# Substitutions in a helical minibinder against Fis

A tyrosine stood out at the binding site on Fis, the DNA-binding protein from Buchnera aphidicola subsp. Schizaphis graminum. It offered both a ring for packing and a hydroxyl for hydrogen bonding, on a helical surface rich in leucine and isoleucine. Variants of a 70-residue, three-helix minibinder were compared at this site. Every structure and binding outcome described here came from computation, and none from experiment.

Target sequence: MSEESMDTGFLVINTKDKQDKTVKKPLRILIKKSLENYFLHLDKSQCVSNLYQLVLSELEQPLLDIIMQHTRGNQTRAASIMGINRSTLRKKLKRYGMN

Starting binder sequence: SSSEGLRNIARNLVNYLMDEISDMIRNGDSDDAVEAAIRKVVSFIRKVEAAGDAGASEEELVRIFIDFLN

The predicted pose of the binder on its target:
Amino acid sequence: MSEESMDTGFLVINTKDKQDKTVKKPLRILIKKSLENYFLHLDKSQCVSNLYQLVLSELEQPLLDIIMQHTRGNQTRAASIMGINRSTLRKKLKRYGMN
Amino acid sequence: SSSEGLRNIARNLVNYLMDEISDMIRNGDSDDAVEAAIRKVVSFIRKVEAAGDAGASEEELVRIFIDFLN
Repeated sequence: MSEESMDTGFLVINTKDKQDKTVKKPLRILIKKSLENYFLHLDKSQCVSNLYQLVLSELEQPLLDIIMQHTRGNQTRAASIMGINRSTLRKKLKRYGMN
Repeated sequence: SSSEGLRNIARNLVNYLMDEISDMIRNGDSDDAVEAAIRKVVSFIRKVEAAGDAGASEEELVRIFIDFLN
């Protein structure tokens, strides 16, 4: 009896009140609503708000951290997962002080 | 300013994505399942980067984020 909820195929059934996939659902939904509200109120006169650059800049370091932990420091495998060459990976690791 | 609100949205999204992967690890999901989740996030990043490089409007980029969260 497993339950997966959500558009990603994860549902929650109340077989026992565990870690609250419903908590994750509200956060996902809250973020989606925040994005929709941002989109509706996008200031056309300032048109460059750089949401995507902010997300990319905030995401890259923790993503690299998880990948390096997952591959146990194997830079060849980490580069493959990132879809970049090893030289590019090393530059990114140096930028974040992760080498 | 509105840039602080935008930064909060970005941080919340990043925290959500990293927490999903961290929860999979904590729950004992297989290395293959964890790697697949990581590659899904990487694919999202590449899609956003490609759209930005192609000159996508802010509205188009926000839609990519919303679709990813669906």

Each trial made substitutions in the baseline, meaning the best binder so far. Target residues are identified as belonging to Fis.

## Trial 1: Leu6Ser

The Leu6Ser mutant was predicted to bind about as well as the baseline. In the binder's first helix, Leu6 had rested against Fis Tyr38, Leu51 and Leu54, whereas serine hydrogen-bonded to Fis Ser49. The polar contact may have offset the lost hydrophobic packing. Leucine was retained.

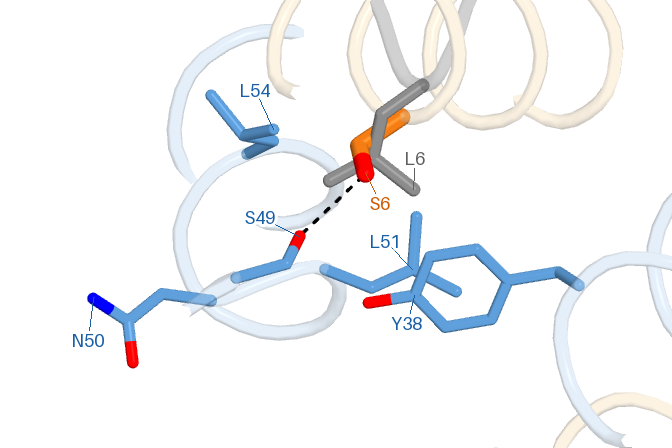
Leu6Ser near Fis Tyr38, Ser49, Leu51 and Leu54, with the old side chain gray, the new one orange and target residues blue. These views use one predicted model apiece and draw its polar contacts as dashes; the text follows the consensus of the predictions, so the two can differ.

## Trial 2: Ser3Ala + Ile38Met + Ile45Ala + Ala56Gly

Here Ser3Ala + Ile38Met + Ile45Ala + Ala56Gly was examined, and predicted binding was enhanced. In the second helix, flexible Met38 kept isoleucine's contacts with Fis Ile66, Ile67 and His70, while Ala45 only grazed Fis Leu56 and Leu59, where Ile45 had packed. Ala3 and the loop residue Gly56 brushed Fis Leu51 and Tyr52, respectively.

Elsewhere, binder Arg46 gained a salt bridge to Fis Glu60, and binder Arg39 a hydrogen bond to the backbone of Fis Ser80. The helix may have settled more favorably, but no single substitution could be credited. All four entered the baseline.

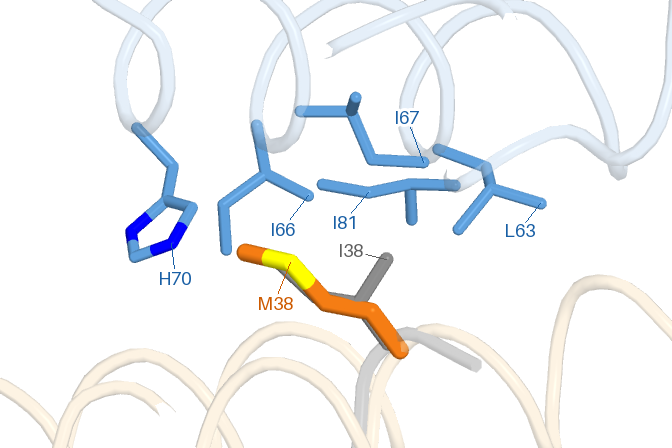
Ile38Met beside Fis Ile66, Ile67 and His70.

## Trial 3: Arg46Lys

With Arg46Lys, modelled target engagement was comparable to the baseline. Arginine in the second helix had paired with Fis Glu60 and touched Fis Ile84, but lay near the positive Fis Lys92. Lysine instead hydrogen-bonded to the backbone of Fis Met82 and Gly83. This apparently even exchange was not adopted.

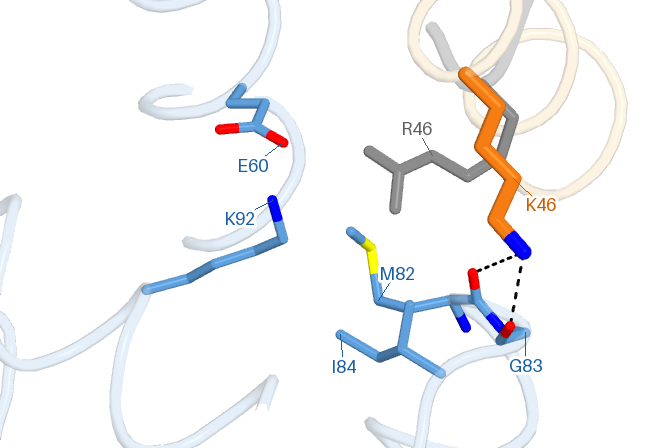
Arg46Lys among Fis Glu60, Met82, Gly83 and Lys92.

## Trial 4: Phe65Leu

The Phe65Leu mutant was expected to bind much as the baseline did. Phenylalanine in the third helix had contacted Fis Leu35 and Val55, and leucine kept only the former. A smaller hydrophobic side chain seemed sufficient, although the baseline stayed unchanged.

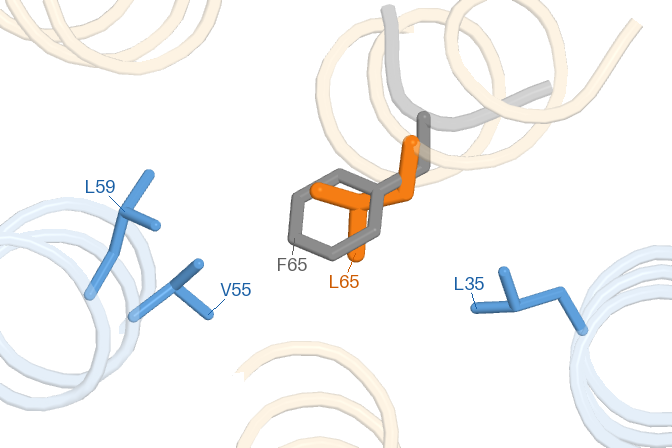
Phe65Leu with Fis Leu35, Val55 and Leu59.

## Trial 5: Gly5Glu + Ile25Met + Phe44Leu + Arg46Lys

This trial examined Gly5Glu + Ile25Met + Phe44Leu + Arg46Lys, and computed binding was essentially unaffected. Glu5 lay against Fis Tyr38, Met25 reached Fis Ile66 and His70, and Leu44 preserved the contact with Fis Leu59. Lys46 again traded a salt bridge for backbone hydrogen bonds. Binder Glu58 and Glu59 lost their packing with Fis Leu42, perhaps cancelling any gain, and the set was dropped.

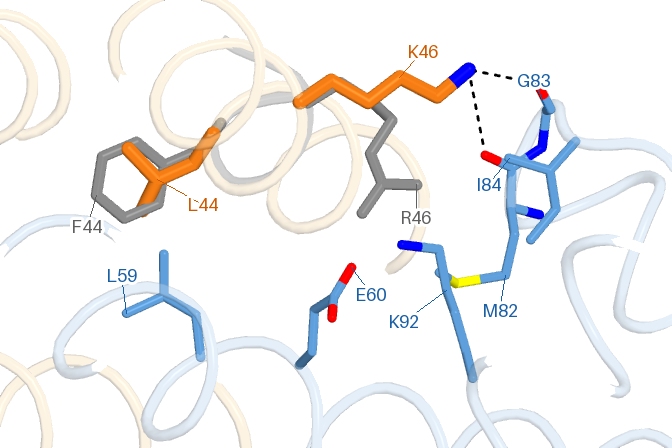
Arg46Lys and Phe44Leu near Fis Leu59, Glu60, Met82 and Gly83.

## Trial 6: Val14Ala

Val14Ala left predicted engagement level with the baseline. Valine in the first helix had touched Fis Leu59 and Pro62, while the shorter alanine reached only the leucine. The proline contact appeared dispensable, but valine remained in the baseline.

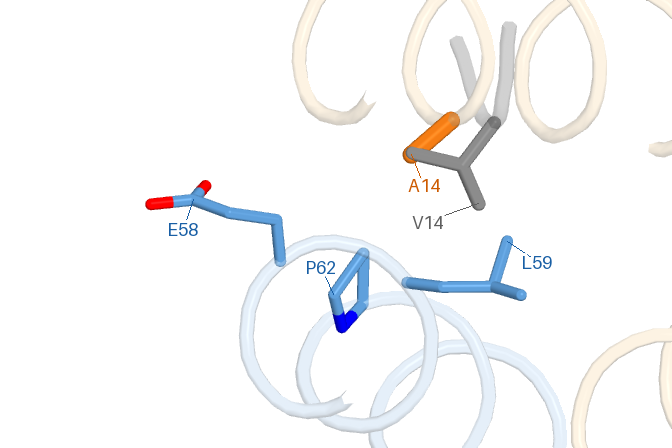
Val14Ala opposite Fis Glu58, Leu59 and Pro62.

## Trial 7: Ile25Met

The Ile25Met mutant was predicted to bind about as avidly as the baseline. Isoleucine, late in the first helix, had made no steady target contact, whereas the longer methionine extended to Fis Ile66 and His70. The added contact brought no evident advantage and was not kept.

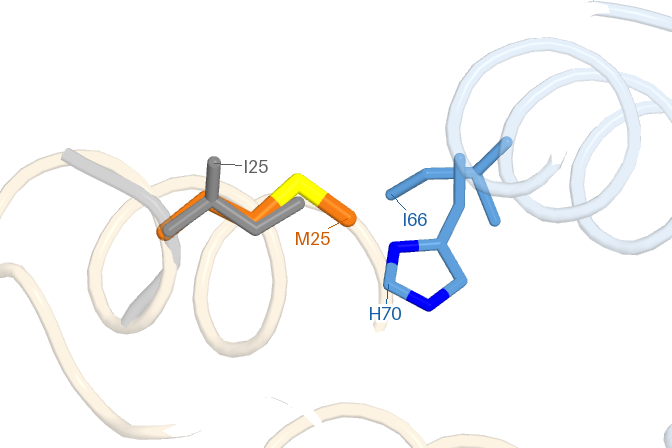
Ile25Met alongside Fis Ile66 and His70.

## Trial 8: Glu35Asp

When Glu35Asp was examined, modelled binding was little changed. Both acids, projecting from the second helix, hydrogen-bonded to Fis His70 and formed a salt bridge with Fis Arg77. The shorter aspartate lost packing against Fis His70 and Ile81, suggesting that side-chain length mattered little while the carboxylate reached its partners. Glutamate stayed.

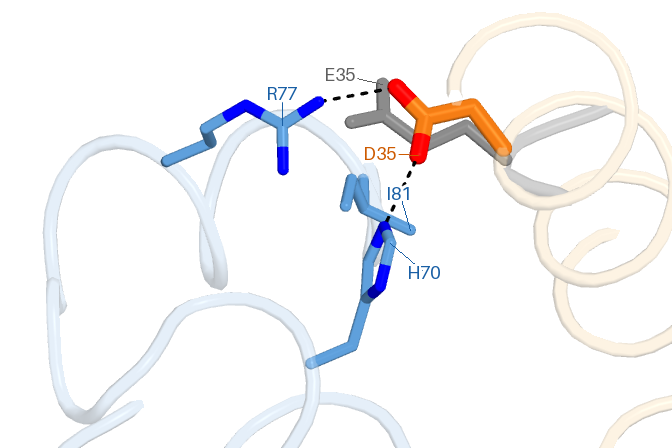
Glu35Asp with Fis His70, Arg77 and Ile81.

## Trial 9: Val14Ser + Glu35Asp + Val48Ile + Glu60Thr

For Val14Ser + Glu35Asp + Val48Ile + Glu60Thr, computed engagement resembled that of the baseline. Ser14 lost contact with Fis Pro62 but hydrogen-bonded to the backbone of Fis Glu58, and Asp35 kept its polar partners. Ile48 held Fis Leu56 while losing Fis Leu59. Thr60, like the glutamate before it, scarcely met Fis Tyr52. None was carried forward.

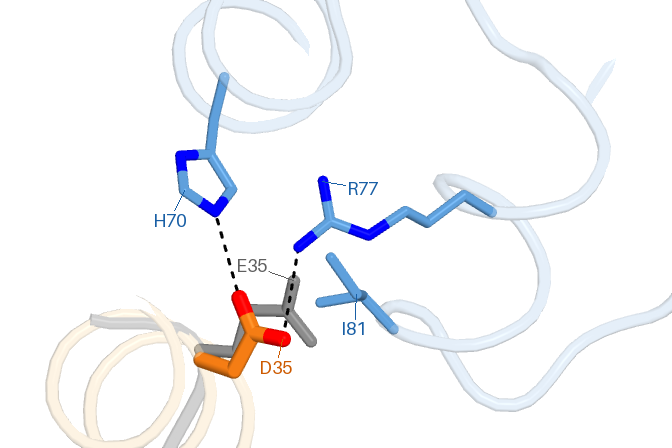
Glu35Asp facing Fis His70, Arg77 and Ile81.

## Trial 10: Ser1Lys + Met18Leu + Arg39Tyr + Ala45Trp

The Ser1Lys + Met18Leu + Arg39Tyr + Ala45Trp mutant was expected to bind on a par with the baseline. Bulky Trp45 hydrogen-bonded to Fis Glu60 and spread across Fis Leu63, Met82, Ile84 and Lys92. Lys1 paired with Fis Asp43, and Leu18 preserved methionine's contacts. However, Tyr39 lost the hydrogen bond to Fis Ser80, and binder Arg46 lost its salt bridge. Gains and losses may have balanced, and the baseline stood.

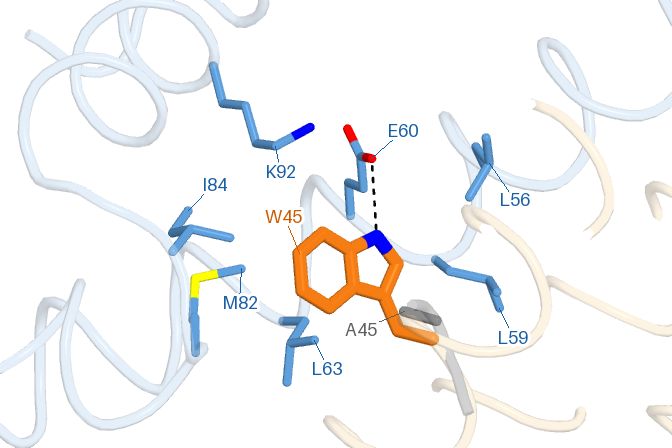
Ala45Trp amid Fis Glu60, Leu63, Met82, Ile84 and Lys92.

## Trial 11: Gly5Glu + Asn12Gln + Arg46Lys

Here Gly5Glu + Asn12Gln + Arg46Lys was examined, with no clear effect on predicted binding. Glu5 contacted Fis Thr8, Leu11 and Tyr38. Gln12 left Fis Ile31 for Fis Ile13 and the backbone of Fis Leu11, while Lys46 behaved as before. Binder Ile9 lost contact with Fis Tyr38, so the interface seemed to have been merely redistributed. The set was not retained.

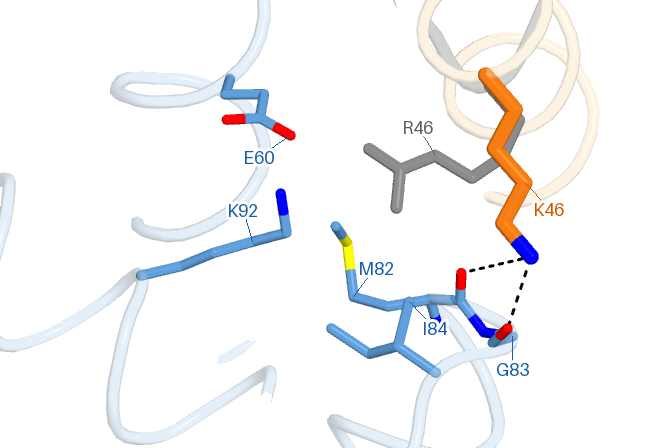
Arg46Lys beside Fis Glu60, Met82, Gly83 and Ile84.

## Trial 12: Ala10Trp + Tyr16Asp + Ala51Val

With Ala10Trp + Tyr16Asp + Ala51Val, modelled engagement stayed close to the baseline. Trp10 pressed against Fis Val55, Glu58 and Leu59, which alanine had only skimmed, and added hydrogen bonding. Asp16 replaced tyrosine's packing against Fis Arg28 and Ile31 with a salt bridge to that arginine, and Val51 still met Fis Tyr52. Binder Leu6 and Ile9 lost contacts, possibly the cost of accommodating tryptophan nearby. The baseline was kept.

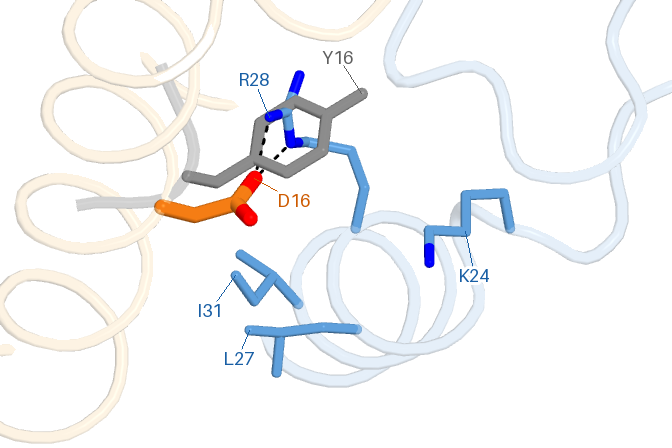
Tyr16Asp near Fis Lys24, Leu27, Arg28 and Ile31.

## Trial 13: Asn12Gln + Val14Ala + Phe65Leu

The Asn12Gln + Val14Ala + Phe65Leu mutant was predicted to bind slightly more avidly than the baseline. Gln12 maintained the contact with Fis Ile31, Ala14 kept Fis Leu59 but lost Fis Pro62, and Leu65 reached both Fis Leu35 and Val55. Binder Ala10 and Met38 gained packing against Fis Val55 and Ile81, respectively.

Smaller side chains may have allowed a closer fit, yet Val14Ala and Phe65Leu had each been neutral alone, and Asn12Gln was not tested by itself. The small gain could be assigned only to the combination, which became the baseline.

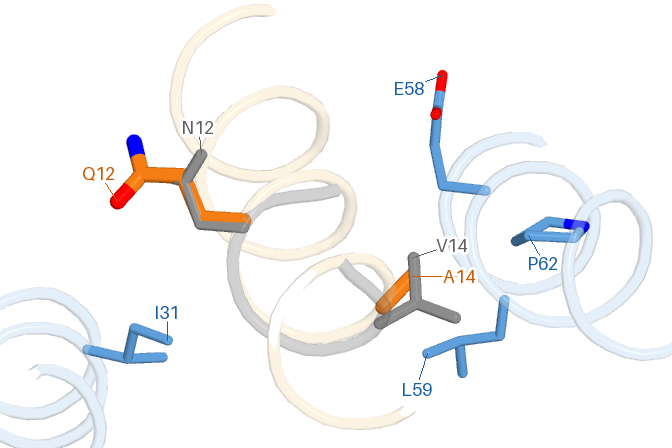
Val14Ala and Asn12Gln with Fis Ile31, Leu59 and Pro62.

## Trial 14: Gly5Glu

Gly5Glu was examined alone, and computed binding was slightly enhanced. Glycine in the first helix had lacked a steady contact, whereas glutamate leaned against Fis Tyr38, and binder Ser2 gained a hydrogen bond to the same tyrosine. This packing and glutamate's greater helix propensity may both have helped. The contact had also formed in the neutral trials 5 and 11, so the benefit was probably easily masked or dependent on the surrounding sequence. Glu5 joined the baseline.

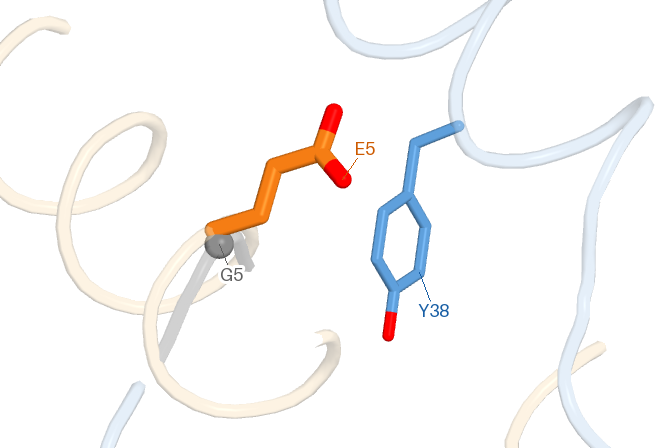
Gly5Glu next to Fis Tyr38.

## Trial 15: Glu5Gln + Met18Phe + Met38Ile + Glu58Pro

Predicted engagement for Glu5Gln + Met18Phe + Met38Ile + Glu58Pro was comparable to the baseline. Gln5 still lay against Fis Tyr38, suggesting that this contact needed no charge. Phe18 covered Fis Pro62, Leu63 and Ile66 as methionine had, and Ile38 likewise kept its partners. Pro58 gave up a hydrogen bond and packing with Fis Tyr38 but touched Fis Leu42, Val48 and Leu51. None was adopted.

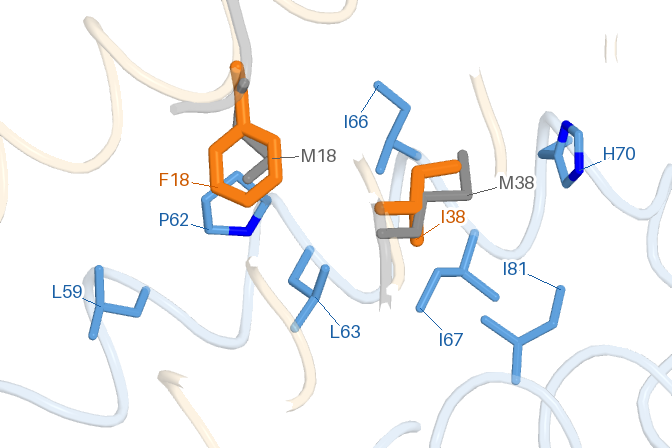
Met38Ile and Met18Phe near Fis Pro62, Leu63, Ile66, Ile67 and His70.

## Trial 16: Arg39Thr

The Arg39Thr mutant was expected to bind much like the baseline. Arginine had stretched from the second helix to the backbone of Fis Ser80 and lain along Fis Ile81, while threonine hardly reached the isoleucine. These contacts may have contributed little, or new ones, such as binder Val34 against Fis His70, compensated. Arginine remained.

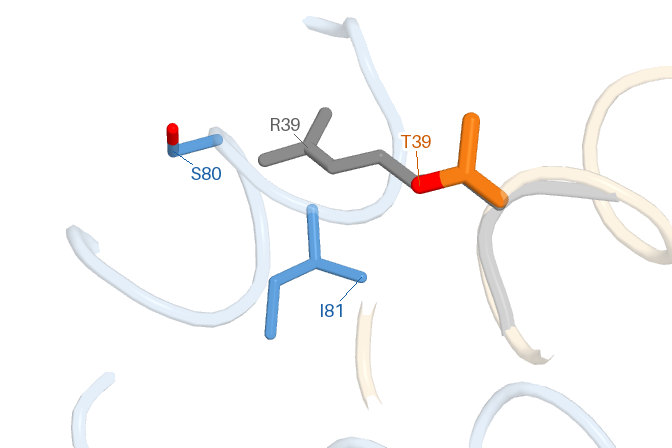
Arg39Thr beside Fis Ser80 and Ile81.

## Trial 17: Met38Ile

Here the reversion Met38Ile was examined, and modelled binding was essentially unaffected. Isoleucine retained Fis Ile67 and His70 but lost Fis Ile66. Methionine stayed, although this result cast doubt on its being the sole source of the gain in trial 2.

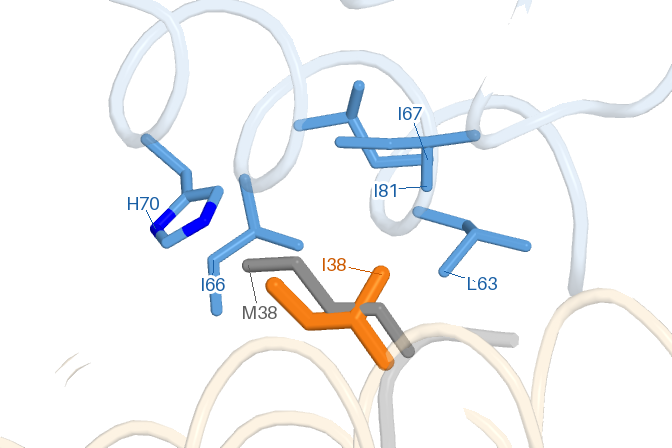
Met38Ile among Fis Ile66, Ile67, His70 and Ile81.

## Trial 18: Ala45Val + Arg46Lys + Val48Ile

Ala45Val + Arg46Lys + Val48Ile left computed engagement similar to the baseline. Val45 made fuller contact than alanine, meeting Fis Glu60 and Leu63. Lys46 extended the backbone hydrogen bonding from Fis Met82 to include Fis Gly83, and Ile48 added Fis Tyr52 to its contact with Fis Leu56. The contacts did not explain the lack of improvement, and the set was not kept.

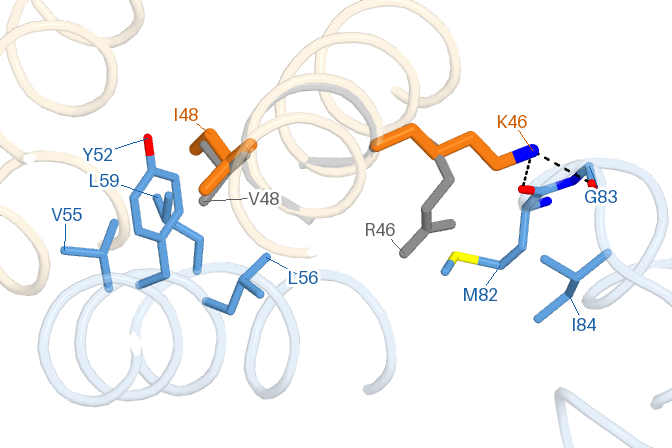
Val48Ile and Arg46Lys with Fis Tyr52, Leu56, Met82 and Gly83.

## The resulting design

The best design carried Ser3Ala + Gly5Glu + Asn12Gln + Val14Ala + Ile38Met + Ile45Ala + Ala56Gly + Phe65Leu, accumulated in trials 2, 13 and 14. It was predicted to bind far better than the starting binder, and its interface was modelled with confidence.

Final binder sequence: SSAEELRNIARQLANYLMDEISDMIRNGDSDDAVEAAMRKVVSFARKVEAAGDAGGSEEELVRILIDFLN

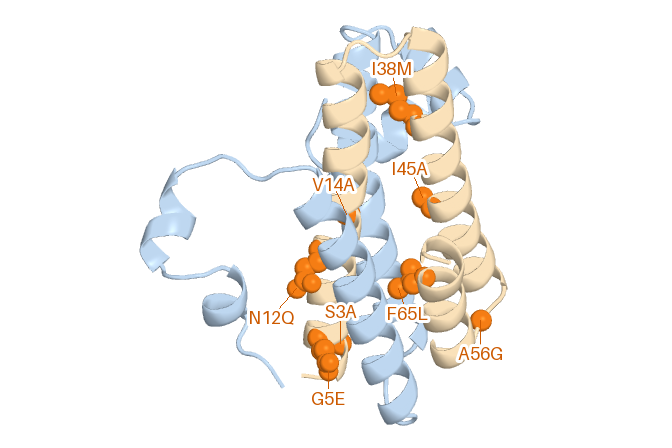
The final complex, with Fis pale blue, the binder pale orange and side chains that differ from the start as orange spheres.

## What Fis wants from a binder

The predictions favored a broad hydrophobic face built from all three helices. Binder Ile9, Leu13, Leu65, Ile66 and Leu69 covered the region around Fis Ile31 and Leu35, while binder Met18, Met38, Val41 and Val42 covered that around Fis Leu63 and Ile66. Fis Tyr38 was surrounded by binder Ser2, Glu5, Leu6, Glu58 and Val62, and glutamate at position 5 gave the only gain traceable to a single substitution.

Polar side chains complemented this face, with an acid at binder position 35 meeting Fis His70 and Arg77, binder Arg7 pairing with Fis Glu58, and binder Asp23 with Fis Lys24. Many contacting positions were never varied, so their importance was inferred from structure alone.

Overall, the predictions favored a side chain able to reach the tyrosine from binder position 5 and hydrophobic residues at 18, 38 and 65, with alanine sufficient at 14 and 45. No trial was clearly harmful, so the main thing to avoid was adding bulk merely to add contact: variants with tryptophan at 10 or 45, or methionine at 25, reached further across Fis from those positions without any predicted gain in binding.